The target was the mannitol-specific phosphotransferase enzyme IIA component from Bacillota.

Target sequence: MPFIQTEMIRLNQTFNTTAEAINAAGEVLHAAGCVSPAYIEAMHERQALSSVYIGNQVAIPHGTEEAKSAVQKTGISIIQVPEGVDFGGKTAKLVIGIAGVNDEHLELLSQIAVICSDEDNVERLVRAETKEEILSLFMEEVA

Starting antibody Fv, numbered sequentially along each chain: VH: QVQLLESGAVLARPGTSVKISCKASGFTFTGQETHWVKQRPGQGLEWIGGNGGGYGKPMYDPKFQGRVTITADTSTSTVFMELSSLRSEDTAVYYCARELIDIVFYWGQGTLVTVSS VL: DIQMTQSPSSLSASVGDRVTITCKASQDIFVALSWYQQKPEKAPKSLIYYAGFRADGVPSRFSGSGSGTDYTLTISSLQPEDFATYYCLQQSSKLLTFGGGTKVEIK

Co-folded model of the target and the binder:
């Protein structure tokens, strides 16, 4: 199932705050028809409960459990932030928004974790110069 | 700095109840789930249940269903576990653990409960 | 209810050895698997989460891998402080399940 298309990828972004990065990740999902605006609010609520930083300079903004009704279809957004952005005291250089219906949320998370638990993969994603490079690396593990 | 501080050791008789506490500091208390884990002397870790955080209902392992109640007092950042109808096999260390990043546990120091006739 | 089968239940090893511990789940757990280290009379300590991420302060000799039903903890070069009991935990279900534990002893 193609959860990722080049339209879901933003290269070389810069953010001053965690909130800006979350908004960017959520707006990509919204523009693609994956979520309603209420899901973006839920992504902020989720970060406030505990950081959505997962490790290895990666953050995974996603909504609270109560926000399931705000997800219309499954998708991820991939925001490349080479200079980094704060997520609860940790620096993220890759911000991956997640919205999934039913079990697809868990499947997306597992695929992202497999890719991103390898520090070399994260470095390749952060250094990628084209959306196609990012997509290719994810299609090796996500597809 | 995240800390989970459990209440002191308990000596109890069979058939009675015990209520132990787990006080959290250093992070937002609401919204995150607190779990209780049993470890008998020389044995492995056994999940008892969780409080469901601020949004869900408590869930319990079927082995403890009906004897355990997990509650929380948000004003004191404290989670409690009450275990009733105590038996000798309830002699164990009881850990509270708190989820970070949806999956990572941060652990209390453990509470020894001794049930002896 | 998801069963977790951890093996071996114990092993003897020398300082410098490579140690491998496995956990097998009765169904796909979507990498919702953590590894914990416990020393005698101490609370467990987080080592690995989401199958492959090291918790803060965990030495790089600890690594985790796996997906689906099969998961592995590896200690690349065992150190004196690594003699302990190791547990996996699945959190894919609302009913959580620990593996049975692996005691790593000095040879």

Every structure and binding effect described here was predicted by computation, not measured.

## Mutant 1

Light Phe30Leu + Tyr50Leu + Gly52Lys came out far behind the starting design in the prediction. Originally, light Phe30 had rested on target Leu106, light Tyr50 had covered target Ile54 and Leu109, and light Gly52 had grazed target Ser117. The mutant could not be placed reliably on the target, so its contacts were unknown. Either removing aromatic rings from a hydrophobic surface or introducing a long, charged side chain could have been responsible.

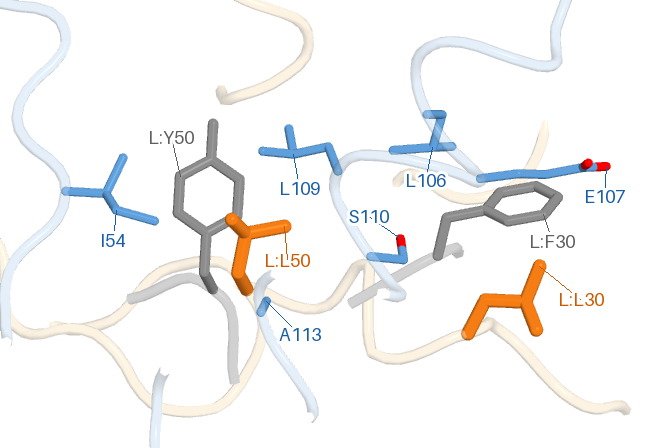
Light Phe30Leu + Tyr50Leu are shown with old side chains in gray, new ones in orange, and target residues, including Ile54, Leu106 and Leu109, in blue. Only one of the repeated predictions is pictured each time, with dashes for its possible hydrogen bonds; the discussion ignores those that don't recur across predictions.

## Mutant 2

Heavy Tyr55Phe + Asp102Glu with light Phe30Leu + Gly52Met greatly underperformed the starting design in silico. Heavy Phe55 stayed against target Glu66, heavy Glu102 gained a hydrogen bond to target His62, and light Met52 reached target Val114 and Ser117. However, the pose shifted: light Leu30 gave up target Leu106 for a glancing contact with Ser110, and light Phe53 lost target Asn56. The new contacts apparently did not pay for this rearrangement.

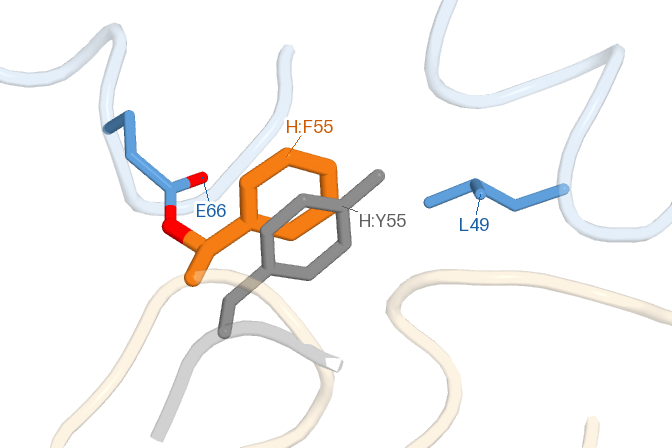
Heavy Tyr55Phe is shown with target Leu49 and Glu66.

## Mutant 3

With light Gly52Phe alone, predicted binding was weaker than in the starting design. Where glycine had only skimmed target Ser117, the new ring in CDR-L2 lay against the helical target residues Ala113, Val114 and Ser117. Heavy Leu100 also met target Ser50. These gains did not explain the result, although a loop so close to a helix may need glycine's small size or backbone freedom.

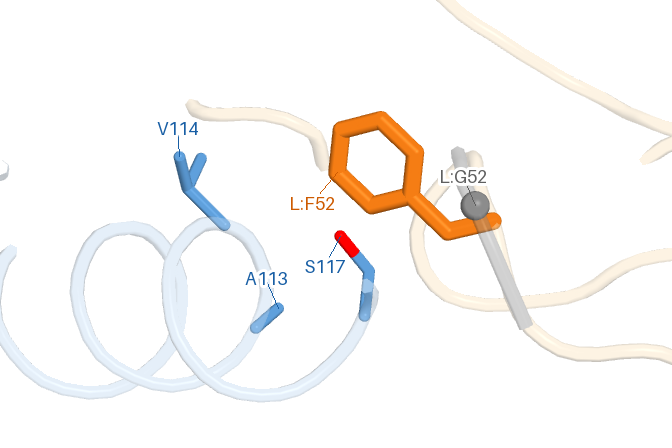
Light Gly52Phe is shown beside target Ala113, Val114 and Ser117.

## Mutant 4

Heavy Gly53Pro outperformed the starting design in silico by a wide margin and became the running best. Neither residue at this CDR-H2 position held a steady contact with the target, and nearby heavy Tyr55 lost its contact with target Glu66. Direct contacts therefore offered no explanation. Proline restricts a backbone that glycine leaves flexible, so it may have held the loop in a useful shape.

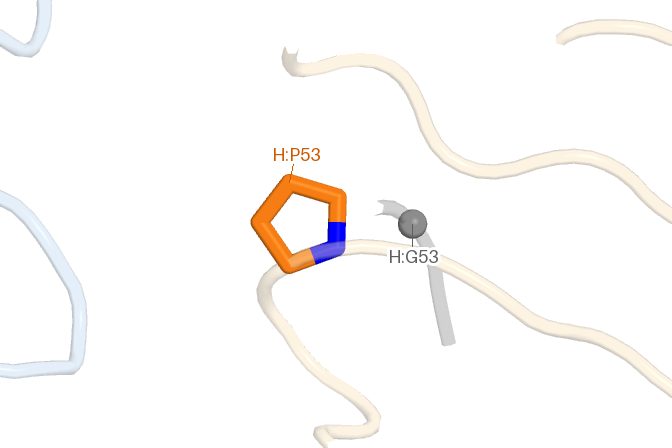
Heavy Gly53Pro is shown with the old binder laid onto the new pose and no target residue near enough to draw.

## Mutant 5

Heavy Gly31Leu was computed to be unfavorable relative to the running best. In CDR-H1, leucine turned a marginal contact with target Leu49 into real packing. Pairing hydrophobic side chains often helps, so the cost presumably lay elsewhere, perhaps in fitting a bulky residue into the loop.

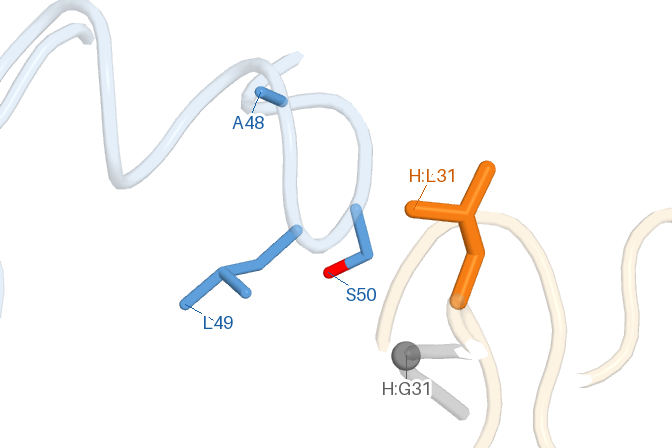
Heavy Gly31Leu is shown near target Ala48, Leu49 and Ser50, with the old binder laid onto the new pose.

## Mutant 6

Heavy Gly54Arg + Leu100Glu + Ile101Gly + Asp102Glu came out ahead in the prediction, and all four changes joined the running best. In CDR-H3, heavy Ile101 had lain against target Arg46, Ser51, Val52 and His62, whereas glycine made a backbone hydrogen bond to target Ser50. Heavy Asp102 had only brushed target Tyr53 and Ile54, but the longer glutamate formed a salt bridge with target Arg46. Removing the isoleucine may have opened access to that positive charge.

Heavy Glu100 just reached target Ser50, and heavy Arg54 settled against target Leu49, both from positions that had lacked a steady partner. The unchanged heavy Phe29 gained target Ala48, Ser51 and Gly88. No single change could be credited.

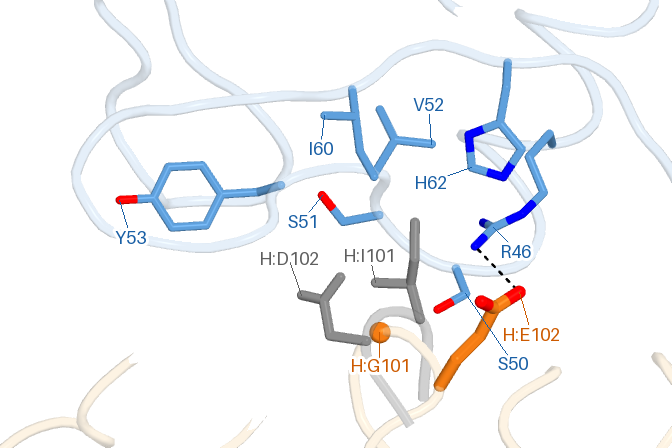
Heavy Ile101Gly + Asp102Glu are shown among target residues including Arg46, Ser50, Ser51 and His62.

## Mutant 7

Predicted binding was much weaker than the running best's with heavy Gly31Val and light Val31His + Phe53Leu. Light Phe53 had spanned a target loop (Ile54, Gly55, Asn56) and helix (Ala113, Cys116, Ser117). Light Val31 had sat against target Ser110, and heavy Gly31 had grazed target Leu49. No dependable complex emerged. Leucine plausibly could not replace the broad, flat ring, though the other changes may have contributed.

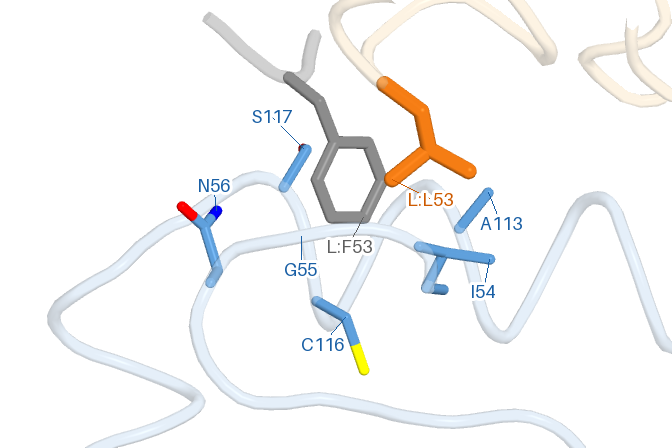
Light Phe53Leu is shown with target Ile54, Gly55, Asn56, Ala113, Cys116 and Ser117.

## Mutant 8

Heavy Phe29Tyr + Gly31Ala with light Phe30Tyr finished about level with the running best in the prediction and was not kept. Heavy Tyr29 still covered target Ala48 through Ser51, losing Gly88 but hydrogen-bonding to Gln47. Heavy Ala31 remained at the edge of target Leu49, and light Tyr30 retained target Leu106 and Glu107. Keeping the rings aromatic and the small residue small seemed to be tolerated.

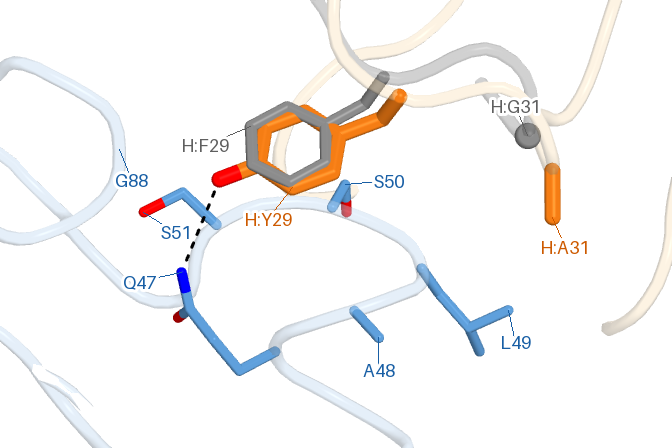
Heavy Phe29Tyr + Gly31Ala are shown with target Gln47 through Ser51 and Gly88.

## Mutant 9

Heavy Arg54Tyr + Gly101Val with light Phe30Tyr + Tyr50Phe underperformed the running best in silico. Heavy position 54 moved from target Leu49 to Glu65, and heavy Val101 exchanged the hydrogen bond to target Ser50 for contact with Ile54. Light Phe50 kept target Ile54 but traded Leu109 for Ala113.

New hydrogen bonds joined the light Tyr30 backbone to target Ser110 and heavy Glu102 to target His62. Meanwhile heavy Phe29 lost target Ala48, Ser50 and Ser51, which may have outweighed those gains.

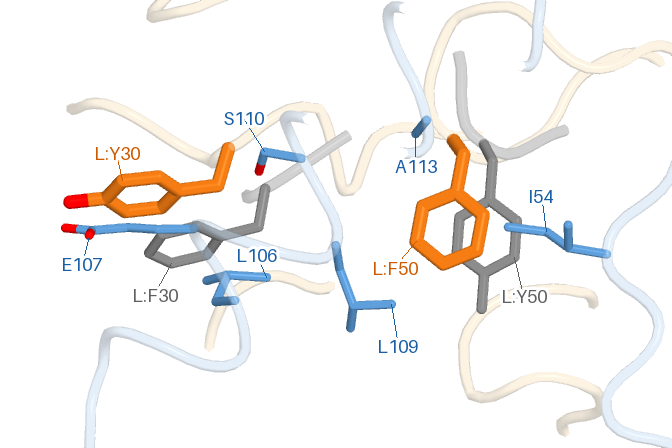
Light Phe30Tyr + Tyr50Phe are shown with target residues including Ile54, Leu106, Ser110 and Ala113.

## Mutant 10

Heavy Phe29Val + Arg54Val with light Val31Tyr + Gly52His was computed to be highly unfavorable against the running best. The heavy changes shortened side chains that had covered target Ala48 through Ser51 and Gly88, while the light changes added bulk beside target Ser110 and Ser117. Lost packing and crowding were both plausible, but the modelled complex was too uncertain to distinguish them.

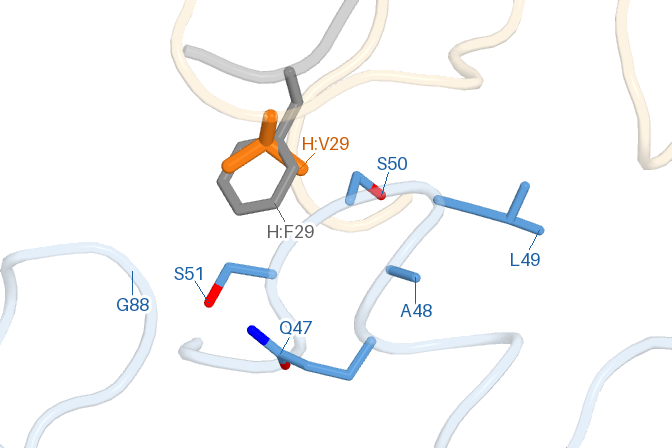
Heavy Phe29Val is shown near target Gln47 through Ser51 and Gly88.

## Mutant 11

Heavy Tyr55Asn left predicted binding essentially unchanged, and the running best stood. The tyrosine in CDR-H2 no longer had a steady partner, and asparagine only skimmed target Glu66, so the ring appeared dispensable. The hydrogen bond from heavy Gly101 to target Ser50 also disappeared without evident cost.

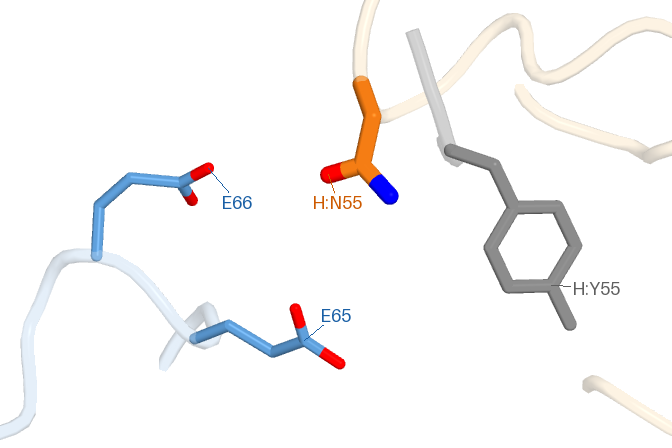
Heavy Tyr55Asn is shown beside target Glu65 and Glu66.

## Mutant 12

Light Arg54Asn roughly matched the running best in silico and was not carried forward. The short, neutral asparagine lost the salt bridge from CDR-L2 to target Glu119, and heavy Gly101 again lost its hydrogen bond to target Ser50. The bridge probably contributed little, as can happen when water solvates the separated charges well.

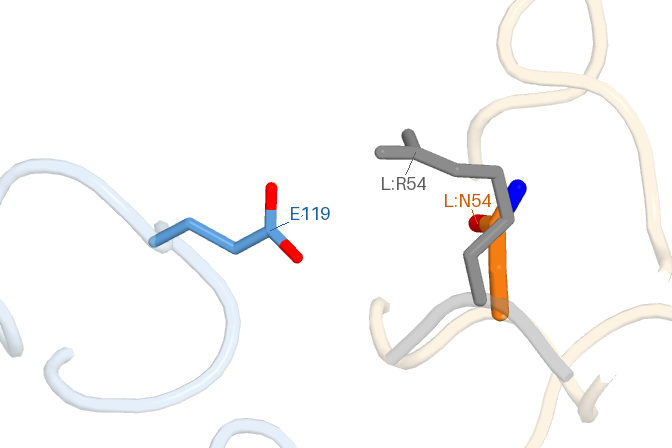
Light Arg54Asn is shown with target Glu119.

## Mutant 13

The prediction put heavy Gly31Val with light Phe30Trp + Tyr49Ile far behind the running best. Light Tyr49, a framework residue, had leaned on target Ile54 and hydrogen-bonded to its backbone; isoleucine lacked the hydroxyl and scarcely reached it. Light Trp30 added target Ser110 to Leu106 and Glu107, while heavy Val31 stayed marginal to target Leu49. Elsewhere, heavy Glu102 gained a hydrogen bond to target His62, and heavy Phe29 lost target Gly88. Removing the tyrosine was a likely cause, but it was not tested alone.

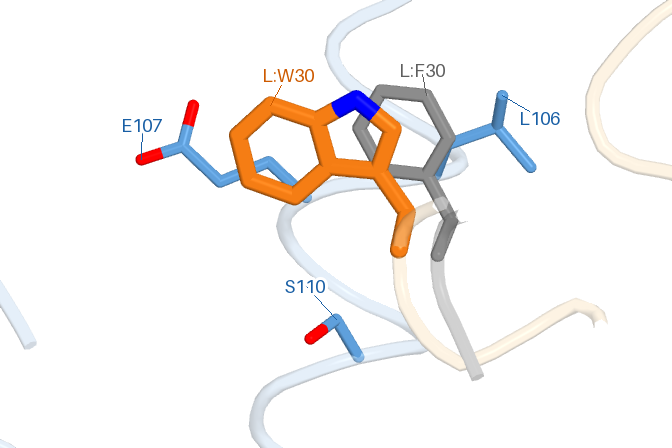
Light Phe30Trp is shown with target Leu106, Glu107 and Ser110.

## Mutant 14

Heavy Phe29His with light Phe53Leu + Arg54Lys severely underperformed the running best in silico. No trustworthy arrangement on the target was found. Lysine preserved the charge that had paired with target Glu119, a bridge that had already seemed expendable. Suspicion therefore fell on replacing heavy Phe29, which had covered target Ala48 through Ser51, or light Phe53, which had sat between target Ile54 and the Ala113 helix.

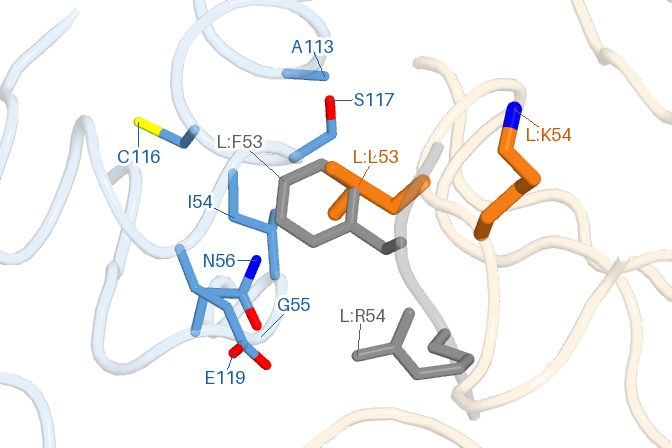
Light Phe53Leu + Arg54Lys are shown with target residues including Ile54, Ala113, Cys116 and Glu119.

## Mutant 15

Heavy Glu33His + Ile103Phe with light Phe30Tyr was computed to be about neutral, leaving the running best in place. Neither heavy position engaged the target steadily before or after, and light Tyr30 kept target Leu106 and Glu107. A new hydrogen bond between the backbones of heavy Gly31 and target Leu49 brought no apparent net benefit.

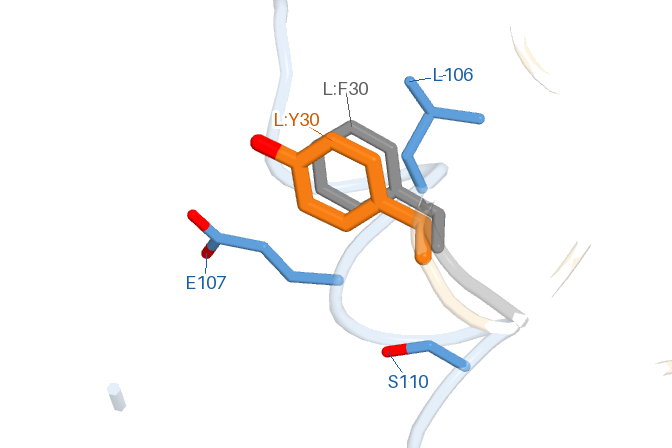
Light Phe30Tyr is shown beside target Leu106, Glu107 and Ser110.

## Mutant 16

Predicted binding was stronger with heavy Gly52Asn + Tyr55Asn and light Phe30Tyr, and this mutant became the running best. Like the residues they replaced, neither asparagine had a steady target partner, and light Tyr30 kept target Leu106 while losing Glu107. Heavy Arg54, however, gained a salt bridge with target Glu66, suggesting that the flanking changes had repositioned it. Only heavy Gly52Asn had not already appeared in a neutral mutant, but its effect could not be separated from the combination.

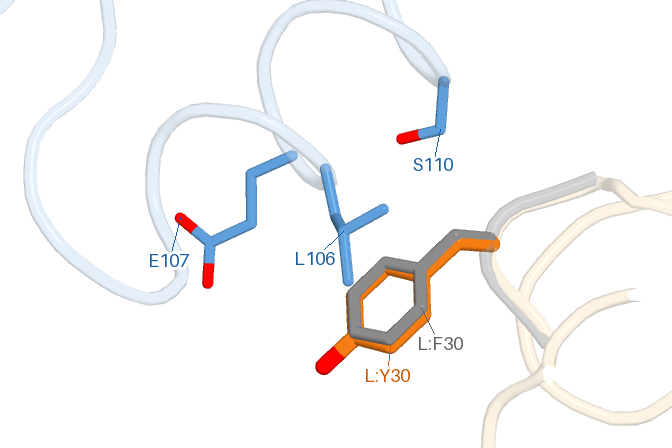
Light Phe30Tyr is shown with target Leu106, Glu107 and Ser110.

## Mutant 17

Heavy Arg54Ile + Gly101Asp with light Phe53Tyr came out far behind the running best in the prediction. Heavy Ile54 lost the salt bridge to target Glu66 and most of the contact with Leu49. Heavy Asp101, like the glycine, only brushed target Ser50 and Ser51, but it placed another negative charge between heavy Glu100 and Glu102. Light Tyr53 kept the ring's contacts and added hydrogen bonds to the backbone of target Ala113 and Ser117. The lost bridge, charge repulsion or burial of the hydroxyl could each have contributed.

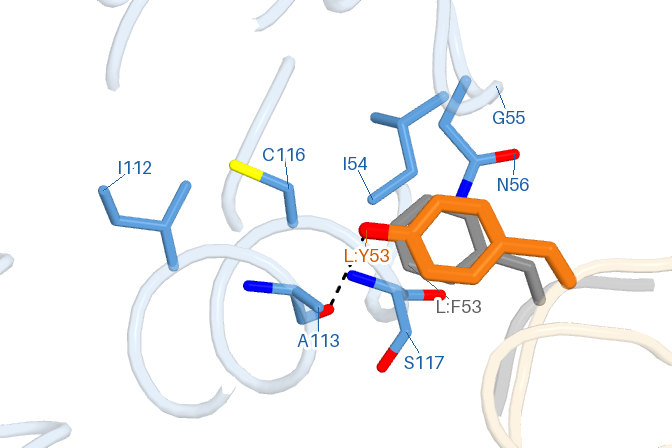
Light Phe53Tyr is shown among target residues including Ile54, Ala113, Cys116 and Ser117.

## The final design

Mutant 16 was the best overall, with far stronger predicted binding than the starting design and a confidently modelled interface. It carried heavy Gly52Asn + Gly53Pro + Gly54Arg + Tyr55Asn + Leu100Glu + Ile101Gly + Asp102Glu and light Phe30Tyr.

Final sequence: VH: QVQLLESGAVLARPGTSVKISCKASGFTFTGQETHWVKQRPGQGLEWIGGNNPRNGKPMYDPKFQGRVTITADTSTSTVFMELSSLRSEDTAVYYCAREEGEIVFYWGQGTLVTVSS VL: DIQMTQSPSSLSASVGDRVTITCKASQDIYVALSWYQQKPEKAPKSLIYYAGFRADGVPSRFSGSGSGTDYTLTISSLQPEDFATYYCLQQSSKLLTFGGGTKVEIK

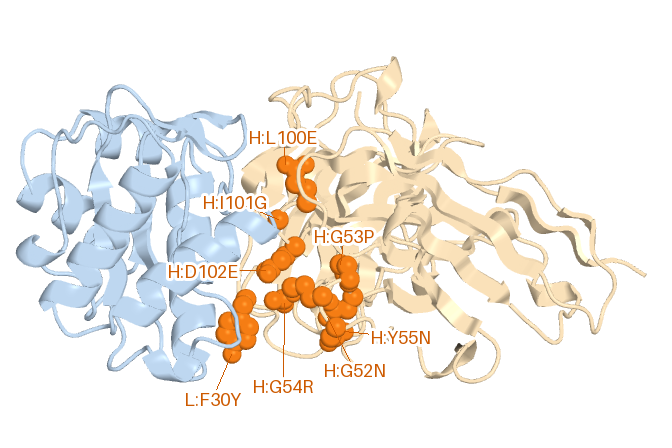
The final complex is shown with the target in pale blue, the binder in pale orange, and side chains that differ from the start as orange spheres.

The predictions favored an interface carried by aromatic rings: heavy Phe29 over target Ala48 through Ser51, light Tyr49 and Tyr50 at target Ile54, and light Phe53 between the target's Ile54 loop and Ala113 helix. Either phenylalanine or tyrosine suited light position 30, against target Leu106. They also favored long, charged side chains opposite complementary charges, with heavy Arg54 at target Glu66 and heavy Glu102 at target Arg46. These preferences were inferred from combined changes, whereas proline at heavy position 53 gave a large computed gain alone, without steady target contact.

The predictions argued against bulk at light Gly52 and heavy Gly31, even when it added contacts. Mutants that replaced the interface rings with aliphatic side chains, or enlarged light Val31 or heavy Gly101, also fell behind, though always alongside other changes. On balance, the models favored keeping the rings, matching the charges at target Arg46 and Glu66, and leaving small residues where the loops ran close to the target.